The binder covered a surface of the RimI-like ribosomal protein S18 acetylase from Enterovirga that ran from an arginine-rich helix, across several strands, to the neighbouring loops. It faced this surface mainly with its second and fourth helices. Binding was never measured: every structure and outcome here came from structure prediction.

Target sequence: MDTRVTAIPIRAAEPADIDALLRIEEAVFPGDRLTRRNFRHAVRSPSLLALVAGTPGDVRGYVFVETRRGSRAARLSSLAVAPDAGRAGLGRRLVLAAEQGARDRGCDLIRLEVRADNAGAIALYERAGYRRAGAEADYYDDGETALRFEKTLPADAVADTR

Starting binder: MDEERERLSEEQFREVAEQLAEMQEIRERGEDDEEYDAAFDRAYDFLLSQPELSEELFEAIRELLENARDEGIITRSDYRWLMRAARFSYEDQ

The two are predicted to dock like this:
């Protein structure tokens, strides 16, 4: 028997989740928080896949993936995990769900930018199989460097009787 | 041919500037977050849907959004959100 914890569900975000998402923002980021407006847009937009980890009333994290009609590249644009959840495993589960969502939308590549001073996120993406694809100095408005990462998303193996 | 590309770029830039001006006007009237949110959504969708952004146009849009952030028309978070849409369109071609 594998040691197993009850998995926190990952599901599409709904309007009722927005208050919990705002609480995660307030707990995780001292500034530069996503706003209620940003979350409403993410839940409503056909170009965004917004996923949450948790149940109504107990949301522990989220991830947003942007796609464009006619593009095979997706962009992981936001990721946050509540500090009391603090588990690297939940962040990885959200990234994997984002990758599957991108594949479901026909993407075969997922890209992201991350601040060079965000060691935790960098380690998360590296462990999830992302590769450095570049860096751009003075990318953020405070002058911080963006590290660029990407991962090729092979098509899902089709379950068949062969 | 250069004239047509320059004209298209000017139209794209003007549209973003007009959307930011609309957002500012709504904020100055106060009270209706939904009207502001709709204007924000339009700006985001416009930026994400551009089939082509020249390097010059992308940099001009970046400066326009930076100024809007610095003047308080949009928050830093809104700035990043809009910039991601613009960059996605710029790099996806």
């Amino acid at each position: 028997m594998d040691t197993r914890v009850t998995a926190i569900p990952i599901r599409a975000a709904e309007p009722a989740d927005i208050d919990a998402l705002l609480r995660i923002e307030e707990a995780v980021f001292p500034g530069d928080r996503l706003t209620r407006r940003n979350f409403r847009h993410a839940v409503r937009s056909p170009s965004l896949l917004a996923l949450v980890a948790g149940t109504p009333g107990d949301v522990r994290g989220y991830v947003f993936v942007e796609t464009r009609r006619g593009s095979r590249a997706a962009r992981l644009s936001s990721l946050a995990v509540a500090p009391d959840a603090g588990r690297a495993g939940l962040g990885r589960r959200l990234v994997l769900a984002a990758e599957q969502g991108a594949r479901d939308r026909g993407c075969d590549l997922i890209r992201l930018e991350v601040r060079a001073d965000n060691a935790g996120a960098i380690a998360l993406y590296e462990r999830a199989g992302y590769r450095r694809a570049g860096a751009e100095a003075d990318y953020y408005d405070d002058g911080e460097t963006a590290l660029r990462f990407e991962k090729t998303l092979p098509a899902d193996a089709v379950a068949d009787t062969r | 041919m250069d004239e047509e590309r320059e004209r298209l770029s000017e139209e794209q830039f003007r549209e973003v500037a007009e959307q930011l001006a609309e957002m500012q006007e709504i904020r100055e009237r106060g009270e209706d977050d939904e009207e502001y949110d709709a204007a924000f959504d339009r700006a985001y969708d416009f930026l994400l849907s551009q089939p082509e952004l020249s390097e010059e146009l992308f940099e001009a849009i970046r400066e326009l959004l930076e100024n809007a952030r610095d003047e308080g028309i949009i928050t830093r978070s809104d700035y990043r959100w809009l910039m991601r849409a613009a960059r996605f369109s710029y790099e996806d071609q």

Each variant was made from, and compared with, the best design so far, called the template. The first, Tyr44Phe in helix 2, changed a ring that lay against target His41 and Leu48 and hydrogen-bonded to Glu66. Computed binding held steady. Phenylalanine kept both packing contacts without the hydrogen bond, so the hydroxyl seemed dispensable.

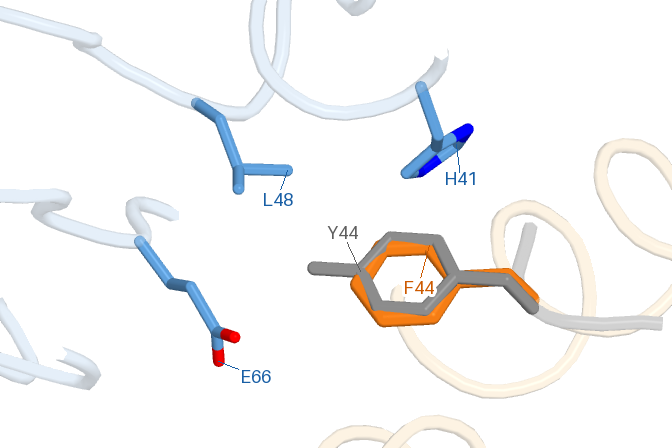
Tyr44Phe beside target His41, Leu48 and Glu66, with the old side chain gray, the new one orange and target residues blue. Throughout, dashed lines are the polar contacts of just the one model drawn; only those that persist from model to model count as bonds in the text.

Phe88Ser, in helix 4, replaced a ring that rested on target Glu66, Thr67, Arg68 and Arg75. This variant scored below the template. Serine hydrogen-bonded to Glu66, probably a poor exchange for such broad coverage.

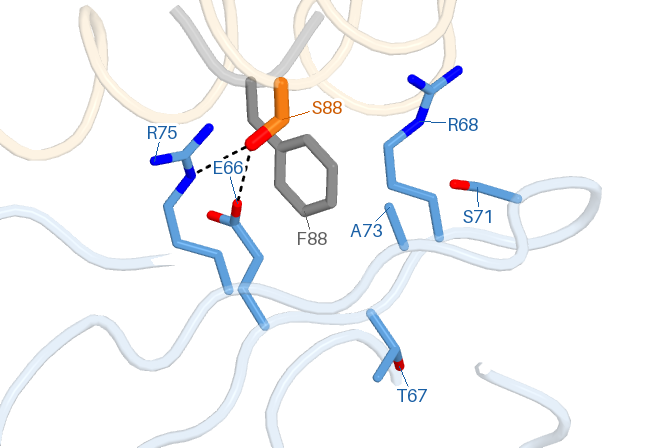
Phe88Ser with target Glu66, Thr67, Arg68 and Arg75.

Near the binder's C-terminus, Asp92Asn neutralized a residue that formed a salt bridge with target Arg68 and a hydrogen bond with Ser71. Computed binding went down. Asparagine made a backbone hydrogen bond with Arg68 and another hydrogen bond to Arg111, but these apparently could not replace the charge pair.

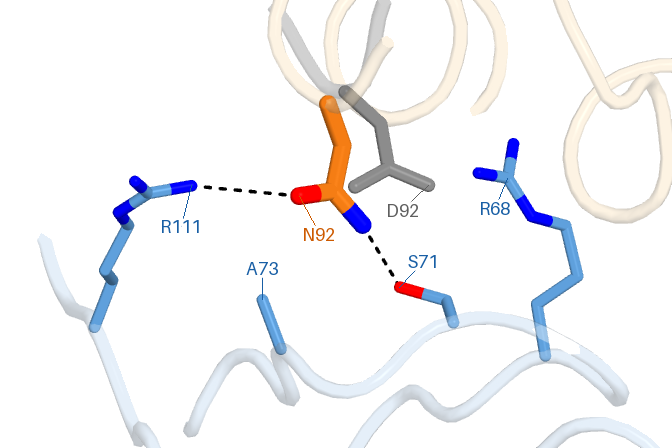
Asp92Asn near target Arg68, Ser71 and Arg111.

Arg80Met removed helix 4's salt bridges from that position to target Asp32 and Asp141. The variant scored level with the template. Methionine found no lasting partner, suggesting that these bridges added little, perhaps because binder Arg76 reached the same aspartates.

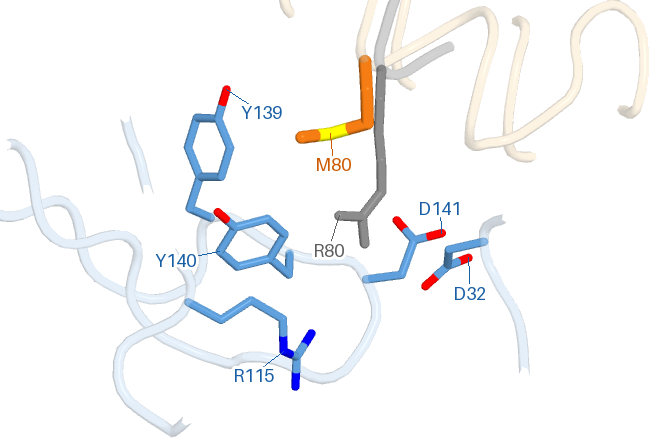
Arg80Met near target Asp32 and Asp141.

Asp78Asn, also in helix 4, took the charge from a partner of target Arg37. Computed binding dropped. Asparagine only grazed target Asn38, and binder Phe40 lost its contact with Arg37. Although binder Asp33 picked up a bridge to that arginine, the charge seemed more useful at position 78.

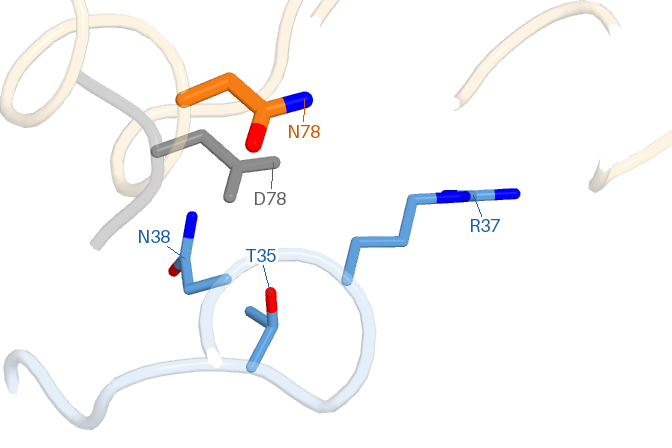
Asp78Asn with target Thr35, Arg37 and Asn38.

Phe40Tyr added a hydroxyl to the helix 2 ring lying against target Arg37. There was no real change in computed binding. Tyrosine kept that contact, touched His41 and hydrogen-bonded to Asn38, gains that may have been offset by the cost of taking a hydroxyl out of water.

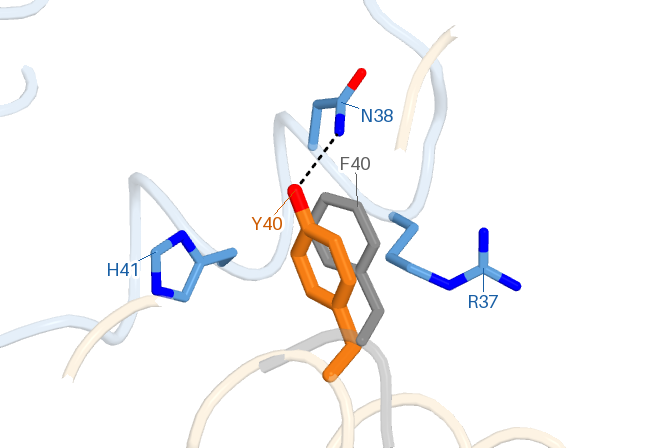
Phe40Tyr among target Arg37, Asn38 and His41.

Asp41Gly stripped helix 2 of a side chain that packed and hydrogen-bonded with target His41 and paired with Arg44. It scored about the same as the template. Glycine scarcely reached His41, so those contacts appeared expendable in this design.

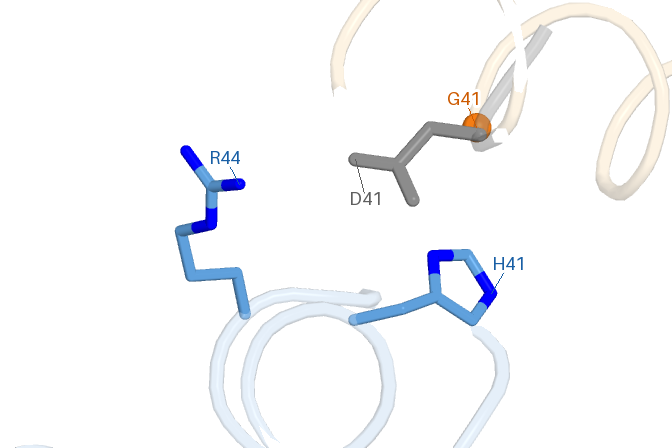
Asp41Gly beside target His41 and Arg44.

Trp81Tyr altered the helix 4 residue nestled against target Leu34, Asn38, His41 and Phe64. Computed binding went up sharply, and this variant became the template. Tyrosine gave up Phe64 but kept the other packing and hydrogen-bonded to His41 and the Asn38 backbone. A smaller ring with a hydroxyl probably suited this partly polar site. Helix 2 also gained contacts, from binder Asp37 and Asp41 to target Arg40 and from binder Asp45 to target His41.

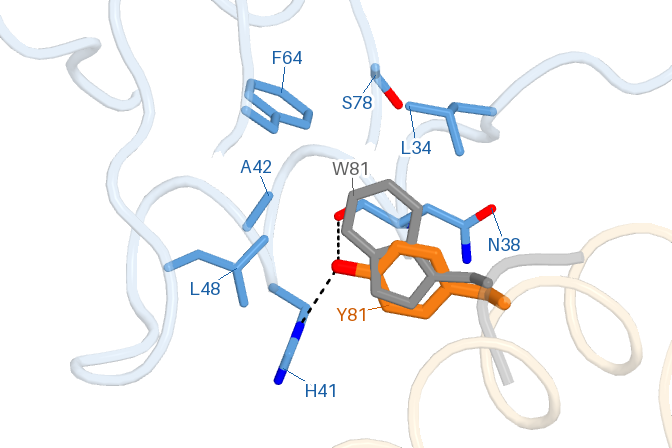
Trp81Tyr among target Leu34, Asn38, His41 and Phe64.

Phe88Leu returned to the ring that now spanned target Glu66, Thr67, Arg68, Ala74 and Arg75. The variant scored far below the template. Leucine reached only Arg68, and helix 2's new contacts with target Arg40 disappeared. Together with the serine result, this suggested that the patch needed a broad, flat ring, and that hydrophobicity alone was insufficient.

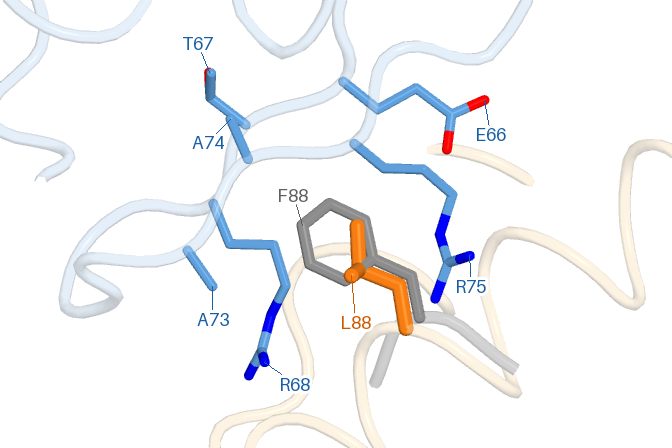
Phe88Leu against target Glu66, Thr67, Arg68, Ala74 and Arg75.

Arg84Trp replaced a helix 4 residue that bridged to target Glu66, leaned on Ser77, and made a hydrogen bond with Ser78 and a backbone one with Arg75. Computed binding fell steeply. The complex could not be placed reliably, leaving the new contacts unknown. A rigid indole may simply not have fitted where a flexible, charged chain had lain.

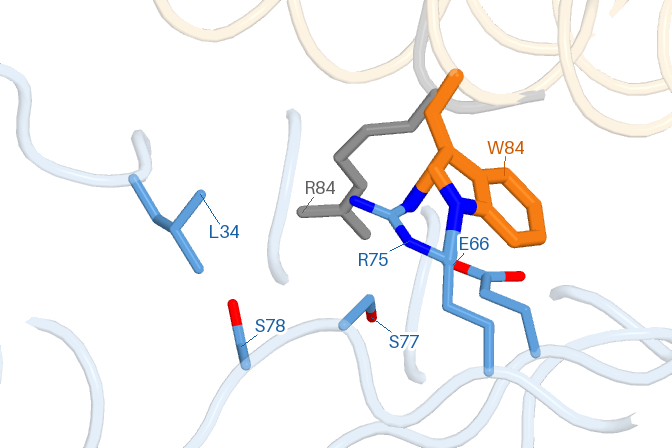
Arg84Trp near target Glu66, Arg75, Ser77 and Ser78.

Asp41Gln changed a residue that, in this template, paired with target Arg40 and touched His41. Here computed binding went a long way down. Glutamine still touched His41, but the salt bridge went, as did the hydrogen bonds to that histidine from binder Asp45 and Tyr81. Since glycine had been tolerated, albeit in the earlier template, the longer chain disturbing its neighbours seemed likelier than lost charge alone.

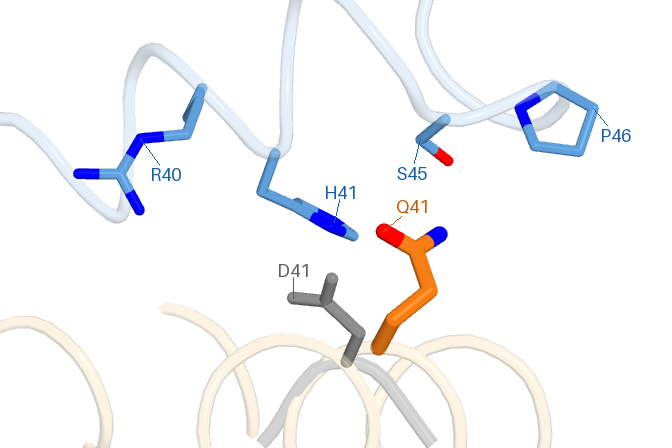
Asp41Gln beside target Arg40 and His41.

Tyr36Gln exchanged another helix 2 ring that lay against target Arg37. It scored below the template. Glutamine hydrogen-bonded to the arginine, while binder Asp37 and Asp41 lost contacts with the target's helix. An aromatic face probably held Arg37 in place better than an amide could.

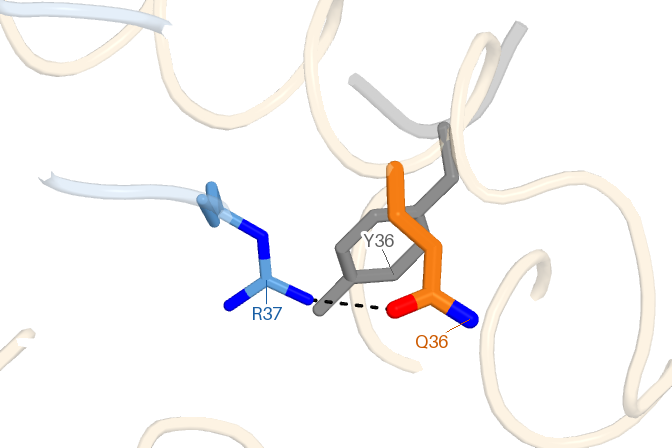
Tyr36Gln next to target Arg37.

In helix 4, Arg87Tyr replaced a side chain that bridged to target Glu136 and rested on Tyr139, close to the like-charged Arg148. Computed binding declined. Tyrosine hydrogen-bonded to Arg148 but lost both other partners, which seemingly outweighed any relief from repulsion.

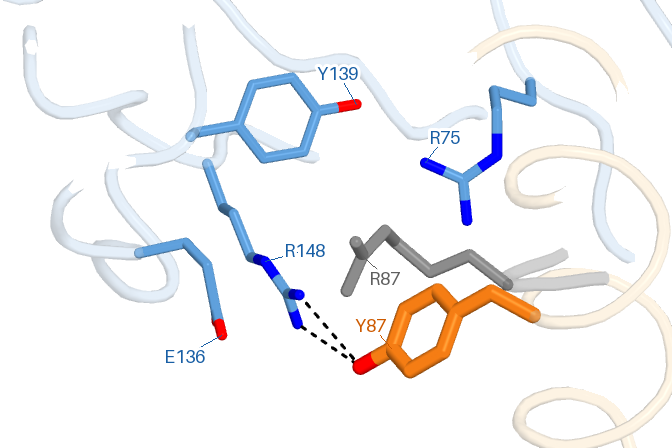
Arg87Tyr with target Glu136, Tyr139 and Arg148.

Asp37Tyr put a ring where a helix 2 aspartate had packed and formed salt bridges with target Arg37 and Arg40. The result scored below the template. Tyrosine still lay against both arginines, pointing to the missing charge as the likely cost.

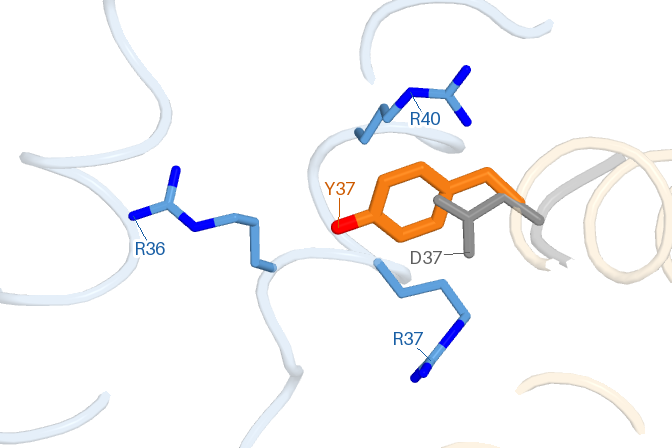
Asp37Tyr facing target Arg37 and Arg40.

Asp45Glu lengthened a helix 2 side chain that hydrogen-bonded to target His41. Computed binding went up, and the mutation joined Tyr81 in the template. Glutamate kept His41 and added hydrogen bonds to target Ser45 and Ser47, presumably because the extra methylene brought that loop within reach. The gain came despite binder Asp41 losing its bridge to target Arg40.

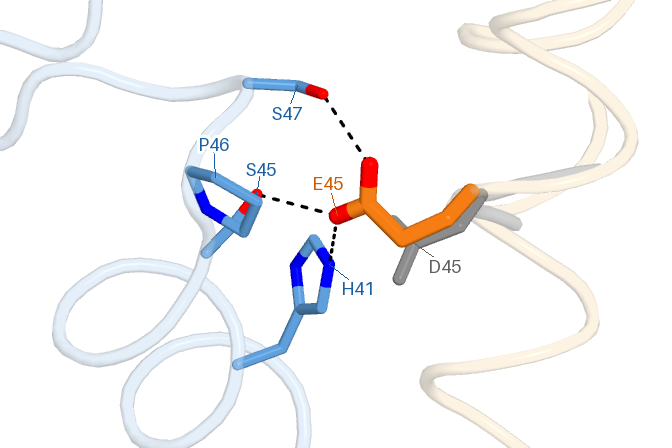
Asp45Glu with target His41, Ser45 and Ser47.

Asp37Glu made the same extension in the binder's partner for target Arg37 and Arg40. This variant scored far below the template. Glutamate bridged to Arg40 and Arg44 but no longer to Arg37, which also lost contact with binder Phe40. Both substitutions here had broken the Arg37 bridge, so aspartate's length appeared to matter along with its charge.

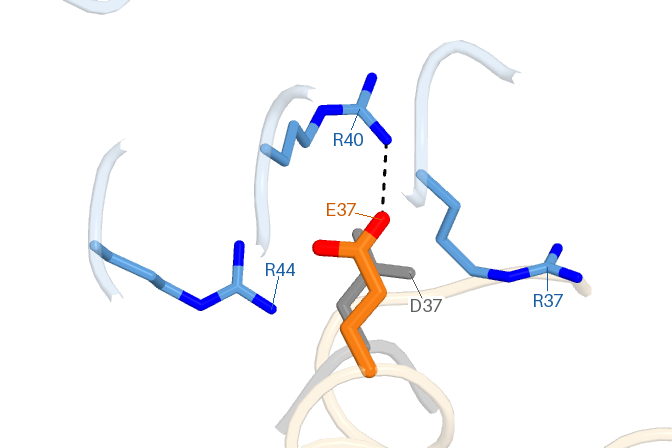
Asp37Glu among target Arg37, Arg40 and Arg44.

Leu48Ile reshaped a helix 2 residue that touched target Arg68 and made a backbone hydrogen bond with it. The variant scored above the template and replaced it. Isoleucine lay against target Ser47 and Glu66 instead, and binder Glu45 gained contact with target Pro46. Branching closer to the backbone may have let this end of the helix sit more snugly.

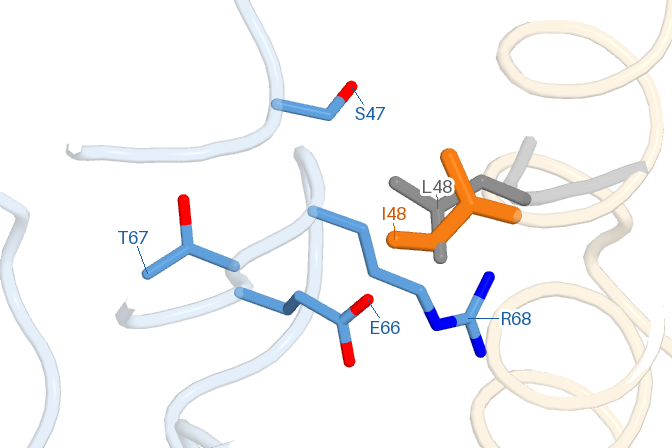
Leu48Ile near target Ser47, Glu66 and Arg68.

Arg76Lys swapped the helix 4 partner of target Asp141 for another basic residue. Computed binding was essentially unchanged, and the template kept arginine. Lysine preserved the bridge and also lay against Asp141, so either cation seemed adequate.

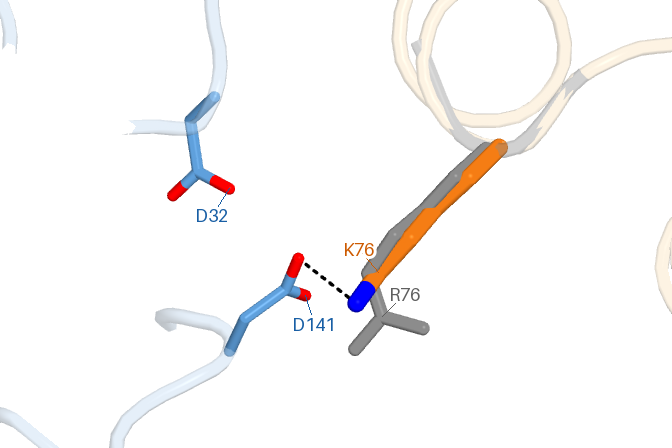
Arg76Lys near target Asp32 and Asp141.

The best design therefore carried Trp81Tyr, Asp45Glu and Leu48Ile. Its computed binding was far above that of the start, and its interface was predicted with confidence.

Final binder: MDEERERLSEEQFREVAEQLAEMQEIRERGEDDEEYDAAFDRAYEFLISQPELSEELFEAIRELLENARDEGIITRSDYRYLMRAARFSYEDQ

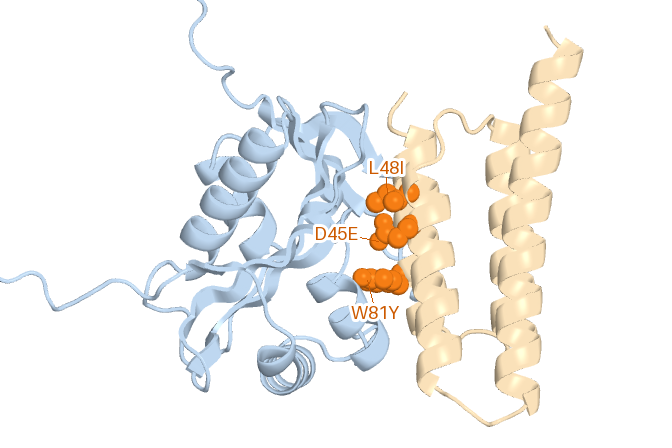
The final complex, with the target pale blue, the binder pale orange and side chains differing from the start as orange spheres.

Overall, the predictions favored a binder that surrounded target Arg37 with rings at positions 36 and 40 and aspartates at 37 and 78. Around target His41 and the following loop, they favored tyrosine at binder position 81, glutamate at 45 and isoleucine at 48. Across the strands and adjoining loops, they preferred the binder's Phe88 over target Glu66 to Arg68, its Asp92 paired with target Arg68, and its arginines at 84 and 87.

The hydroxyls at binder positions 40 and 44, the Arg80 salt bridges and the choice of cation at 76 mattered little where tested. The changes to avoid, by these predictions, were neutralizing the acids at 37, 78 or 92, giving up the rings at 36 or 88, putting the tested aromatics at 84 or 87, and lengthening the side chains at 37 or 41.